A binder for this site on a bacterial thioesterase had to cover a surface built largely from β-strands, where backbone groups available for hydrogen bonding lay among small hydrophobic, hydroxyl and charged side chains. The chemical problem was to shield the nonpolar parts from water without leaving the polar groups short of partners.

Target sequence: MAFVSSFRHHVRSYELDPYGHVNNAVHMQWLEHGRSRLLQDKGFDFTNVEDRWGVRFVTASVKIDYKASLLLDDDVEVTTTVARFGRTSVTLQQQIVRRDPDGSRTLAGAGQCVIVFTDPTMTQPVPIPDGFKELYA

Starting minibinder, 94 residues: QSPMERAIAEAIAAMRARGWEFIGMDPGPPPTLTFRRPKRPDEEDEDDDDDDDENLRYVHFLLAGGLGNPNLTPEQKAEFFLELLREVLDVEDQ

A model of the two together, with the target as the first chain:
Amino acid sequence: MAFVSSFRHHVRSYELDPYGHVNNAVHMQWLEHGRSRLLQDKGFDFTNVEDRWGVRFVTASVKIDYKASLLLDDDVEVTTTVARFGRTSVTLQQQIVRRDPDGSRTLAGAGQCVIVFTDPTMTQPVPIPDGFKELYA
Amino acid sequence: QSPMERAIAEAIAAMRARGWEFIGMDPGPPPTLTFRRPKRPDEEDEDDDDDDDENLRYVHFLLAGGLGNPNLTPEQKAEFFLELLREVLDVEDQ
Repeated sequence: MAFVSSFRHHVRSYELDPYGHVNNAVHMQWLEHGRSRLLQDKGFDFTNVEDRWGVRFVTASVKIDYKASLLLDDDVEVTTTVARFGRTSVTLQQQIVRRDPDGSRTLAGAGQCVIVFTDPTMTQPVPIPDGFKELYA
Repeated sequence: QSPMERAIAEAIAAMRARGWEFIGMDPGPPPTLTFRRPKRPDEEDEDDDDDDDENLRYVHFLLAGGLGNPNLTPEQKAEFFLELLREVLDVEDQ
């Protein structure tokens, strides 16, 4: 089974646009936090990834489908999984799911992120370091 | 035209060749390029019952890394962006 990272979040008033819907930029922020959680779940963060493997990584792109509006006080769960390993890149699949009070779930957003490993000066892509793939096998 | 402006034009051309419409650039940190296209027939979902073209796919290219590193020259930032673009396009082309 693939490893799944997740976190839950309760929508706050400051996350809404003037019409009462969670704006697109907030979706991007939640996806970024989910990617950080993916590392944290394995005991890593920005600092110790570089210490361990001599690399940094950047998010090169985020592709997203917005499926349903999110409103004040909605309860969401953000999930992140590894979909694919390339030579220098990792493709992540992410979902934003609204958890309704009756226990049903609605897909509110679906994202795909390309993460690229780089040298510490962030001048060029580098191969995925040995041992990284095994964290999420 | 600066090195980054040429790199952005190259990205826009490459994405247009793949059916994507350039929407604009947010200055953020990091700056982002936003593209969209209609979902292809094999990407359509009957649960997407919005009747307008909001059944669109969006992709955001983050000009992160190199643009956030103040020690890089404009040429280095543009080259790093193009390297990232190539990696993303390789993923998209699979």

In the starting model, the binder's third strand paired with the target strand running from Ala60 to Ile64. Its second helix lay across target Val58, Val114 and Val116, and an acidic binder loop approached target Lys67. A script chose the mutations, and each variant was made from and compared with the best design so far, called the parent. All structures and outcomes were computed predictions, and none was measured in an experiment.

## Variant 1

Glu87→His was predicted to be harmful. On the binder's second helix, histidine kept both the hydrogen bond to target Thr88 and the packing against Val116. The contacts therefore did not explain the loss, although removal of the negative charge may have contributed.

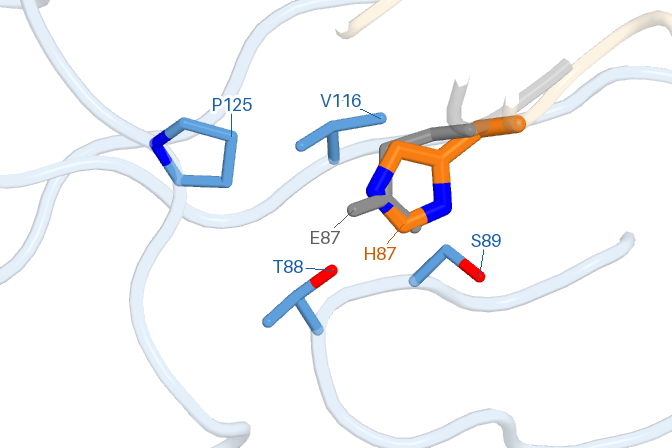
Glu87→His near target Thr88 and Val116, with the old side chain gray, the new one orange and target residues blue. In every panel, a dashed line is a polar contact in that particular model; some don't hold up in repeat predictions, and the text doesn't count them.

## Variant 2

Leu62→Asn/Gly65→Lys/Phe80→Thr gave a large predicted loss. In the parent, strand residue Leu62 rested on target Thr59, loop residue Gly65 grazed Val58 and Met122, and helix residue Phe80 lay against Thr118 and Met122 through Gln124. The variant could not be placed reliably. Removing two hydrophobic side chains while adding a charge plausibly undermined the packing, but the effects could not be separated.

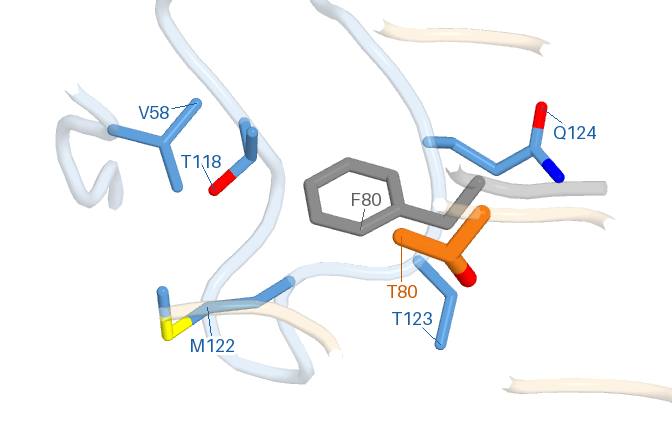
Phe80→Thr with target Thr118, Met122, Thr123 and Gln124.

## Variant 3

Asp48→Lys was predicted to be harmless and was not carried forward. Reversing this charge in the acidic loop removed a salt bridge to target Lys67 and left no lasting contact, suggesting that the bridge contributed little.

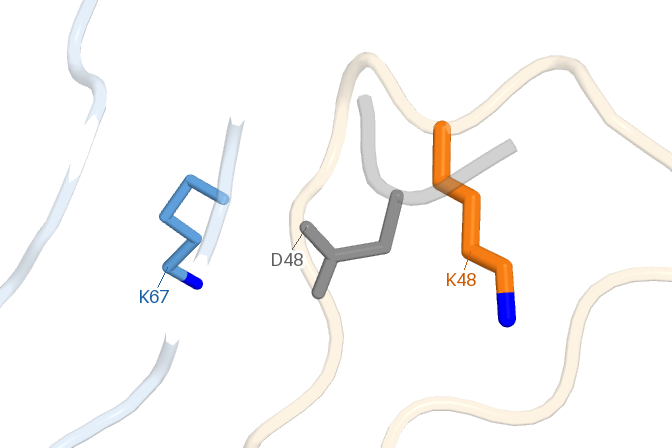
Asp48→Lys with target Lys67.

## Variant 4

Glu87→Ser came out behind in the prediction. The short serine only skimmed target Thr88 and Val116, giving up the glutamate's hydrogen bond and packing. Reach probably mattered, although the histidine result implied that making these contacts was not sufficient.

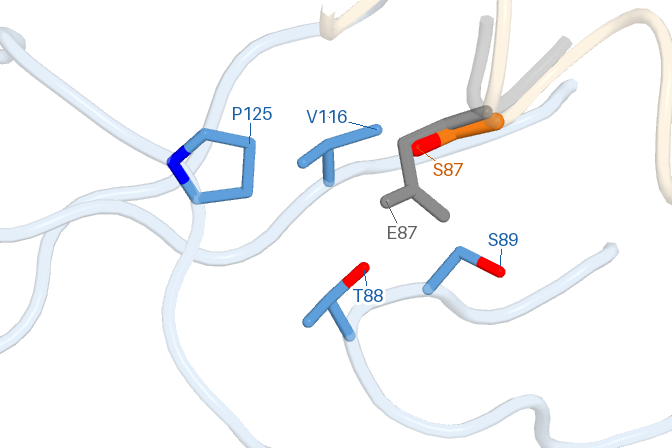
Glu87→Ser with target Thr88, Ser89, Val116 and Pro125.

## Variant 5

With Leu72→Pro/Phe80→Glu/Glu87→Arg, the modelled interface deteriorated severely. Binder Leu72, in a loop, and Phe80 had both covered target Thr123, while Glu87 had bonded to target Thr88. No dependable binding arrangement emerged. An acid in place of an aromatic ring, a reversed charge and a backbone-restricting proline were all possible causes.

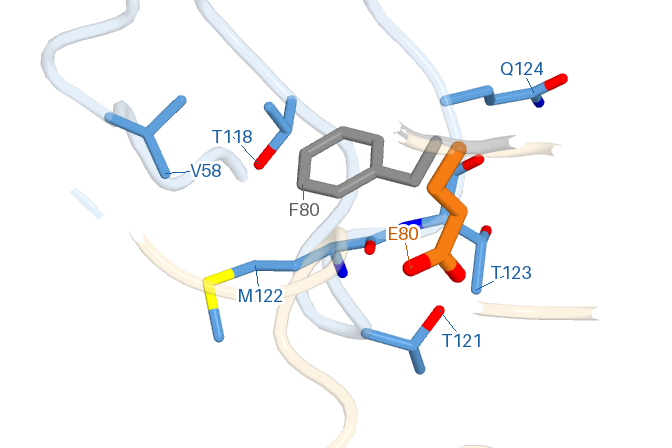
Phe80→Glu, laid onto the parent's pose, with target Thr118 and Thr121 through Gln124.

## Variant 6

Lys39→Trp/Leu84→Tyr/Val88→Tyr was expected to be a much weaker binder. Loop residue Lys39 had sat near target Lys67. On the helix, Leu84 had fitted against target Val58 and Val116, and Val88 against target Ala60, Ser61 and Val114. The variant's position was uncertain, perhaps because two bulky tyrosines could not fit where smaller aliphatic groups had packed.

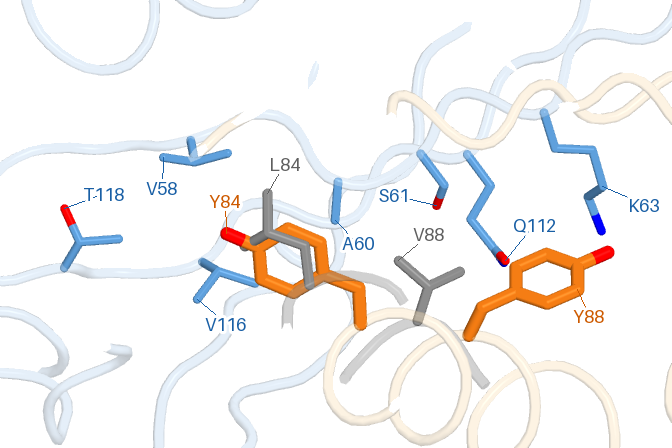
Leu84→Tyr/Val88→Tyr with target Val58, Ala60, Ser61 and Val116.

## Variant 7

Lys39→Ile was predicted to be helpful, and this variant became the parent. The lysine had held a positive charge close to target Lys67, whereas isoleucine packed against target Asp65. Relief of repulsion, the added packing or both could have accounted for the gain.

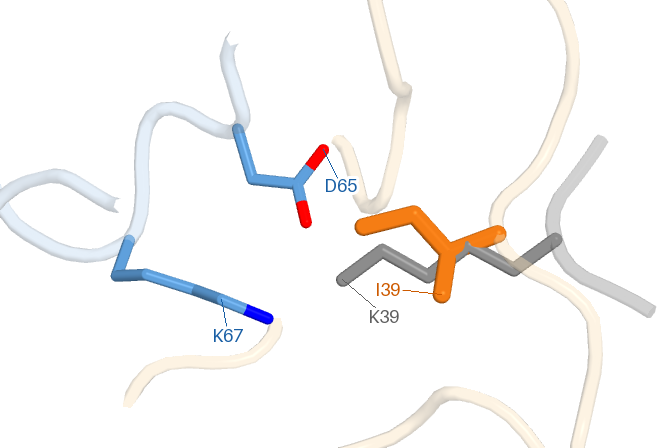
Lys39→Ile with target Asp65 and Lys67.

## Variant 8

Asp45→Ser left the prediction essentially unchanged, and the parent was retained. This loop aspartate had only brushed target Lys67 and Leu107, and serine made no persistent contact, so there was apparently little to lose.

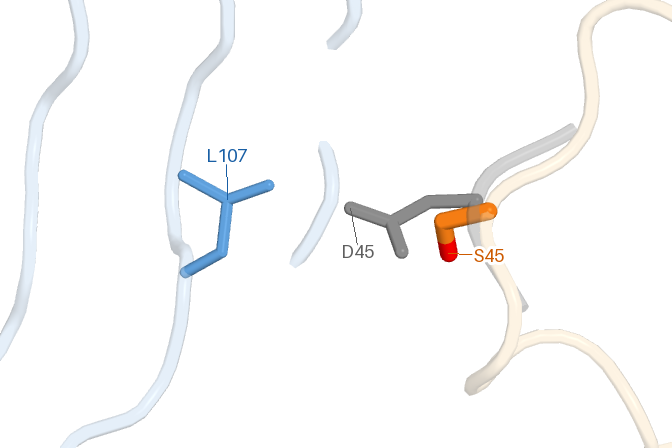
Asp45→Ser with target Leu107.

## Variant 9

Leu62→Phe came out level in the prediction and was not adopted. Phenylalanine preserved the backbone hydrogen bond to target Ala60 and the packing on Thr59, and also reached Met28, Ser61 and Val62. The strand position evidently had room for a ring, but the broader contact brought no clear advantage.

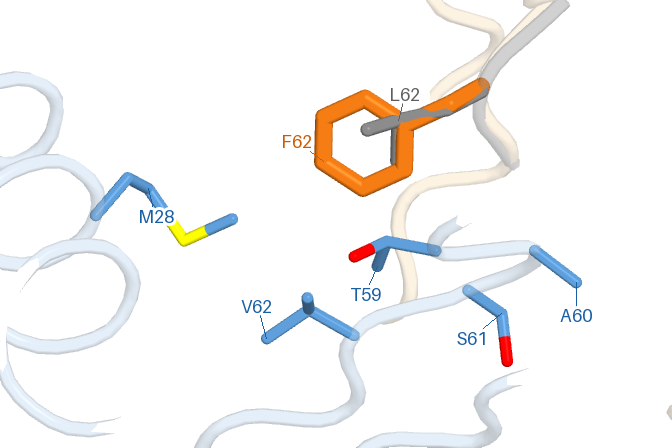
Leu62→Phe with target Met28 and Thr59 through Val62.

## Variant 10

Asp45→Gln/Phe80→Thr/Leu84→Ser fell far behind in the prediction. Gln45 remained as peripheral as the aspartate. Thr80 touched target Thr123 and hydrogen-bonded to its backbone, but lost the rest of the ring's contacts, while Ser84 no longer engaged target Val58 and Val116. Lost hydrophobic packing along the helix was the likeliest cause, and the new hydrogen bond did not compensate.

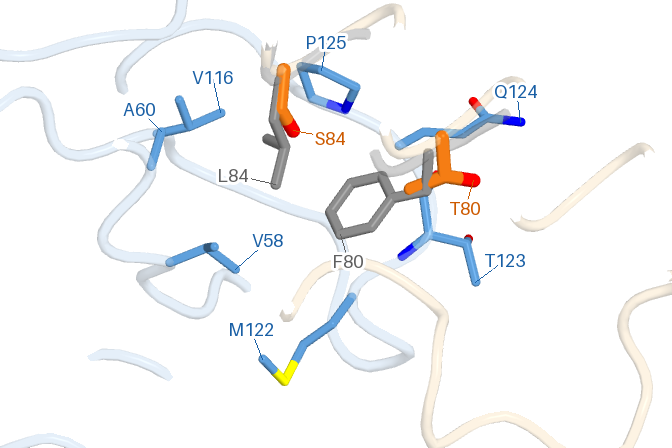
Phe80→Thr/Leu84→Ser with target Val58, Val116, Met122 and Thr123.

## Variant 11

Arg57→Lys/Leu72→Lys/Gln94→Ile produced a predicted loss. Just before the binder's third strand, Lys57 maintained the salt bridge to target Asp65. Lys72 exchanged packing on target Thr123 for a hydrogen bond to the Met122 backbone, and terminal Ile94 lost a faint contact with target Arg84. Elsewhere, binder Ile39 left target Asp65. Lost nonpolar packing may have outweighed new contacts, including a salt bridge from binder Asp45 to target Lys67.

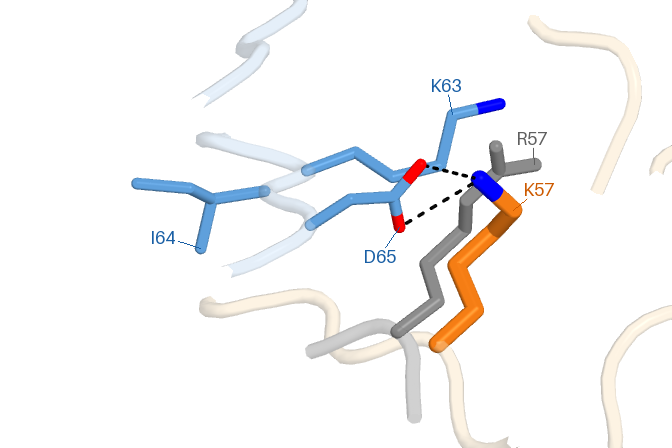
Arg57→Lys with target Lys63, Ile64 and Asp65.

## Variant 12

With His60→Phe/Leu62→Phe/Asp90→Glu, the modelled interface improved, and all three mutations entered the parent. The binder shifted, moving its strand pairing by two residues. Binder position 60 switched its backbone hydrogen bond from target Val62 to Ile64, and its packing from Met28 to Tyr66. Position 62 switched its backbone partner from target Ala60 to Val62, and left Thr59 to cover Met28, Val62 and Ile64. Helix position 90 had no stable contact before or after.

The new register plausibly gave both rings a suitably hydrophobic surface. Because Leu62→Phe alone had been neutral, the gain appeared to need at least one of the other mutations, but neither was tested separately.

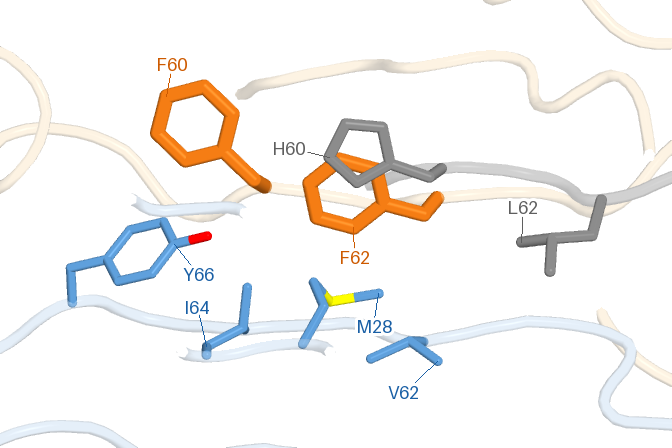
His60→Phe/Leu62→Phe with target Met28, Val62, Ile64 and Tyr66, the old binder laid onto the new pose.

## Variant 13

Asp45→Trp was neutral in the prediction and was not kept. The aspartate had rested against target Lys67, and tryptophan lay on Leu107 instead, apparently trading one minor contact for another.

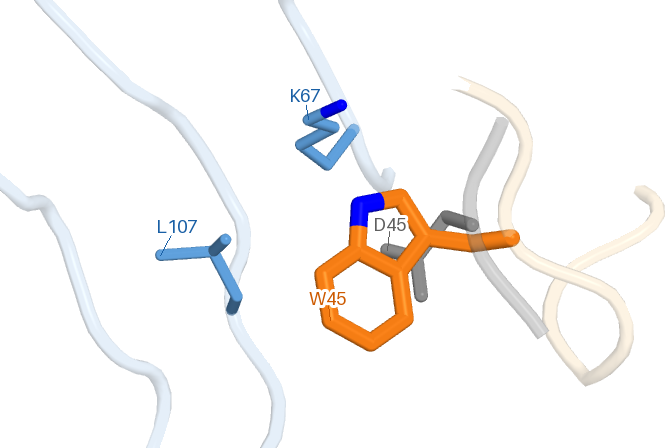
Asp45→Trp with target Lys67 and Leu107.

## Variant 14

Thr32→Val/Asp49→Ser/Val59→Leu was predicted to be harmless, and the parent stood. Binder positions 32, in the second strand, and 49, in the acidic loop, made no sustained contact in either form. Strand residue Val59 had packed against target Lys63 and Asp65, whereas leucine only grazed Ser61 through Lys63. As the binder shifted, its Glu43 and Asp45 lost contacts with target Lys67 and its Asp48 regained a salt bridge there, changes that may have offset one another.

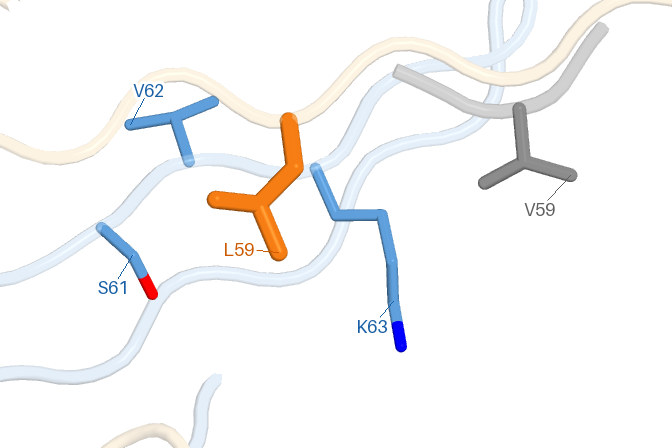
Val59→Leu with target Ser61, Val62 and Lys63, the old binder laid onto the new pose.

## Variant 15

Asp47→Glu brought neither a predicted gain nor a loss and was set aside. The longer acid kept the loop's charge but loosened its contact with target Thr106, which seemed dispensable.

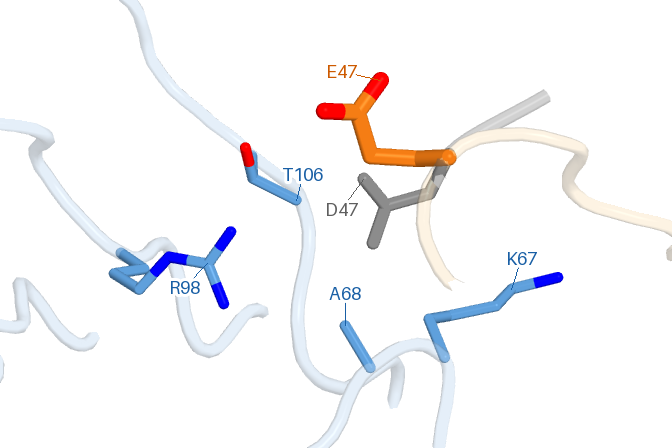
Asp47→Glu with target Lys67, Ala68, Arg98 and Thr106.

## Variant 16

Asp53→His was expected to be a weaker binder. This loop position exchanged glancing contacts with target His21 and Ser69 for equally light ones with Tyr66 and Lys67. The binder moved, its Glu43 and Asp45 losing contacts with target Lys67 while its Arg57 gained a salt bridge to Asp65. Similar losses had been tolerated in variant 14, so the contacts offered no clear explanation.

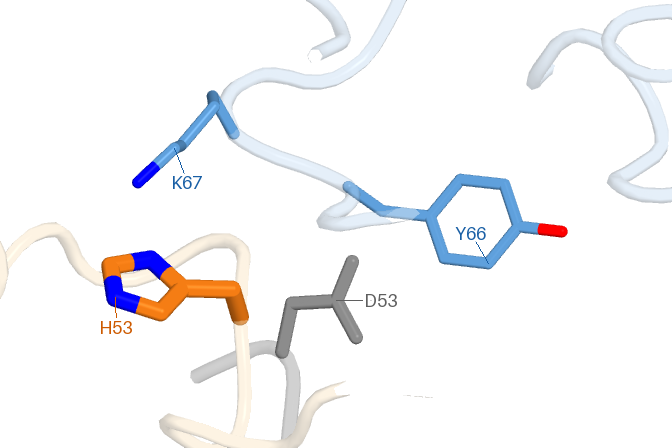
Asp53→His with target Tyr66 and Lys67, the old binder laid onto the new pose.

## Variant 17

Asp45→Ser/Asp49→Ser/Glu87→Asp roughly matched the parent in the prediction and did not replace it. Ser45 hydrogen-bonded to the backbone of target Lys67 in place of the earlier packing, and Ser49 stayed unengaged. Asp87 retained the bond to target Thr88 and the packing on Val116, and added Ser89. Together with the histidine and serine results, this suggested a preference for an acid at position 87.

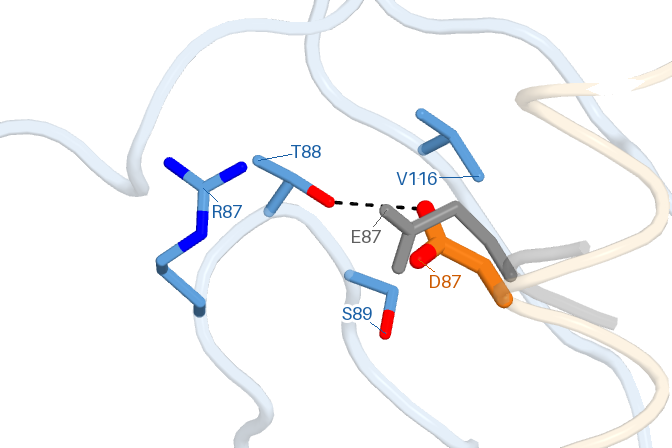
Glu87→Asp with target Arg87, Thr88, Ser89 and Val116.

## Variant 18

Gly68→Leu was predicted to be very harmful. The glycine, in the loop after the binder's third strand, had lightly touched target Met122. Leucine found no lasting partner, and the binder shifted, rearranging its contacts around target Lys67. Direct contacts did not explain so large a loss; the loop may have needed glycine's small size or backbone freedom.

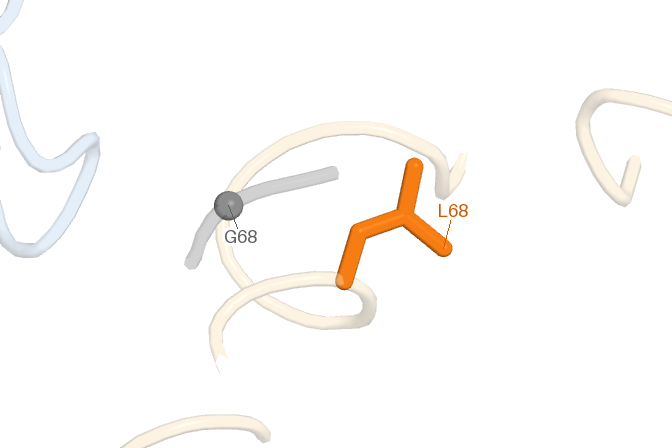
Gly68→Leu, the old binder laid onto the new pose, with no target residue close enough to be drawn.

## Variant 19

Phe60→Ile/Phe62→Ile/Glu92→Tyr came out behind in the prediction. The strand returned to its original register: Ile60 paired with target Val62 and touched Met28, while Ile62 paired with target Ala60 and touched Thr59. On the helix, Tyr92 replaced a salt bridge to target Lys63 with a hydrogen bond to Ser61. Loss of the aromatic packing, the charge pair or both could have been responsible.

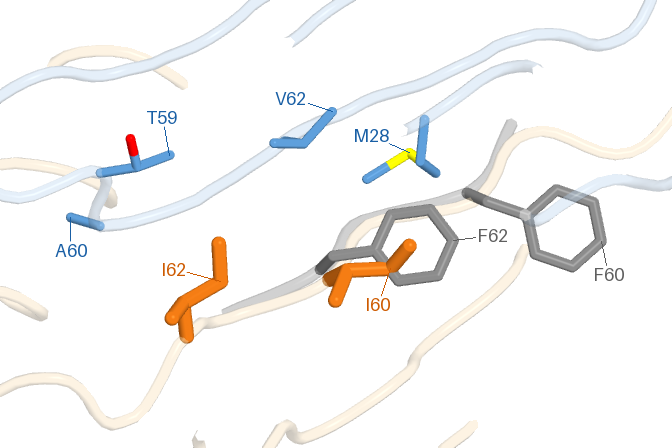
Phe60→Ile/Phe62→Ile with target Met28, Thr59, Ala60 and Val62, the old binder laid onto the new pose.

## Final design and site preferences

The best design was variant 12, which carried Lys39→Ile/His60→Phe/Leu62→Phe/Asp90→Glu relative to the start. It came out far ahead of the starting design in the prediction, and its interface was modelled with confidence.

Final sequence: QSPMERAIAEAIAAMRARGWEFIGMDPGPPPTLTFRRPIRPDEEDEDDDDDDDENLRYVFFFLAGGLGNPNLTPEQKAEFFLELLREVLEVEDQ

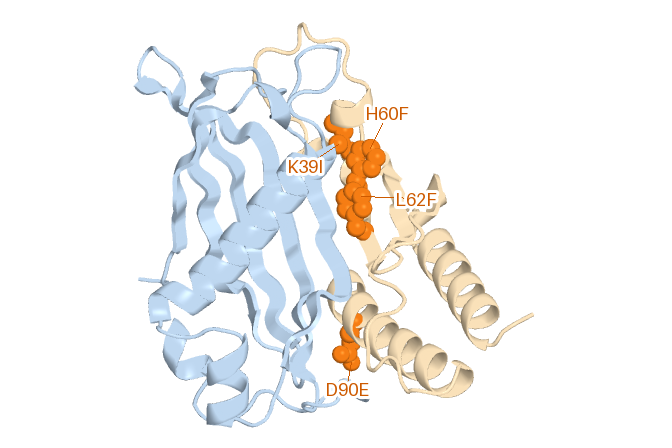
The final complex, with the target pale blue, the binder pale orange and side chains that differ from the start as orange spheres.

The predictions favored a binder strand paired with the backbone of target Ala60, Val62 and Ile64, with aromatic residues at binder positions 60 and 62 covering target Tyr66, Met28, Val62 and Ile64. On the helix, they favored keeping a large hydrophobic group at position 80 against target Met122 and its neighbors, and aliphatic groups at 84 and 88 against the target's valines. These preferences were inferred from combined mutations. Single mutations supported an acid at position 87 bonding to target Thr88, isoleucine over lysine at 39, and retention of binder Gly68 and Asp53 despite their sparse contacts.

Binder positions 45, 47, 48 and 49 tolerated substitution without predicted benefit. The predictions disfavored variants that put polar residues or bulky tyrosines on the helix's hydrophobic face, removed the acid at 87, or placed a large side chain at 68.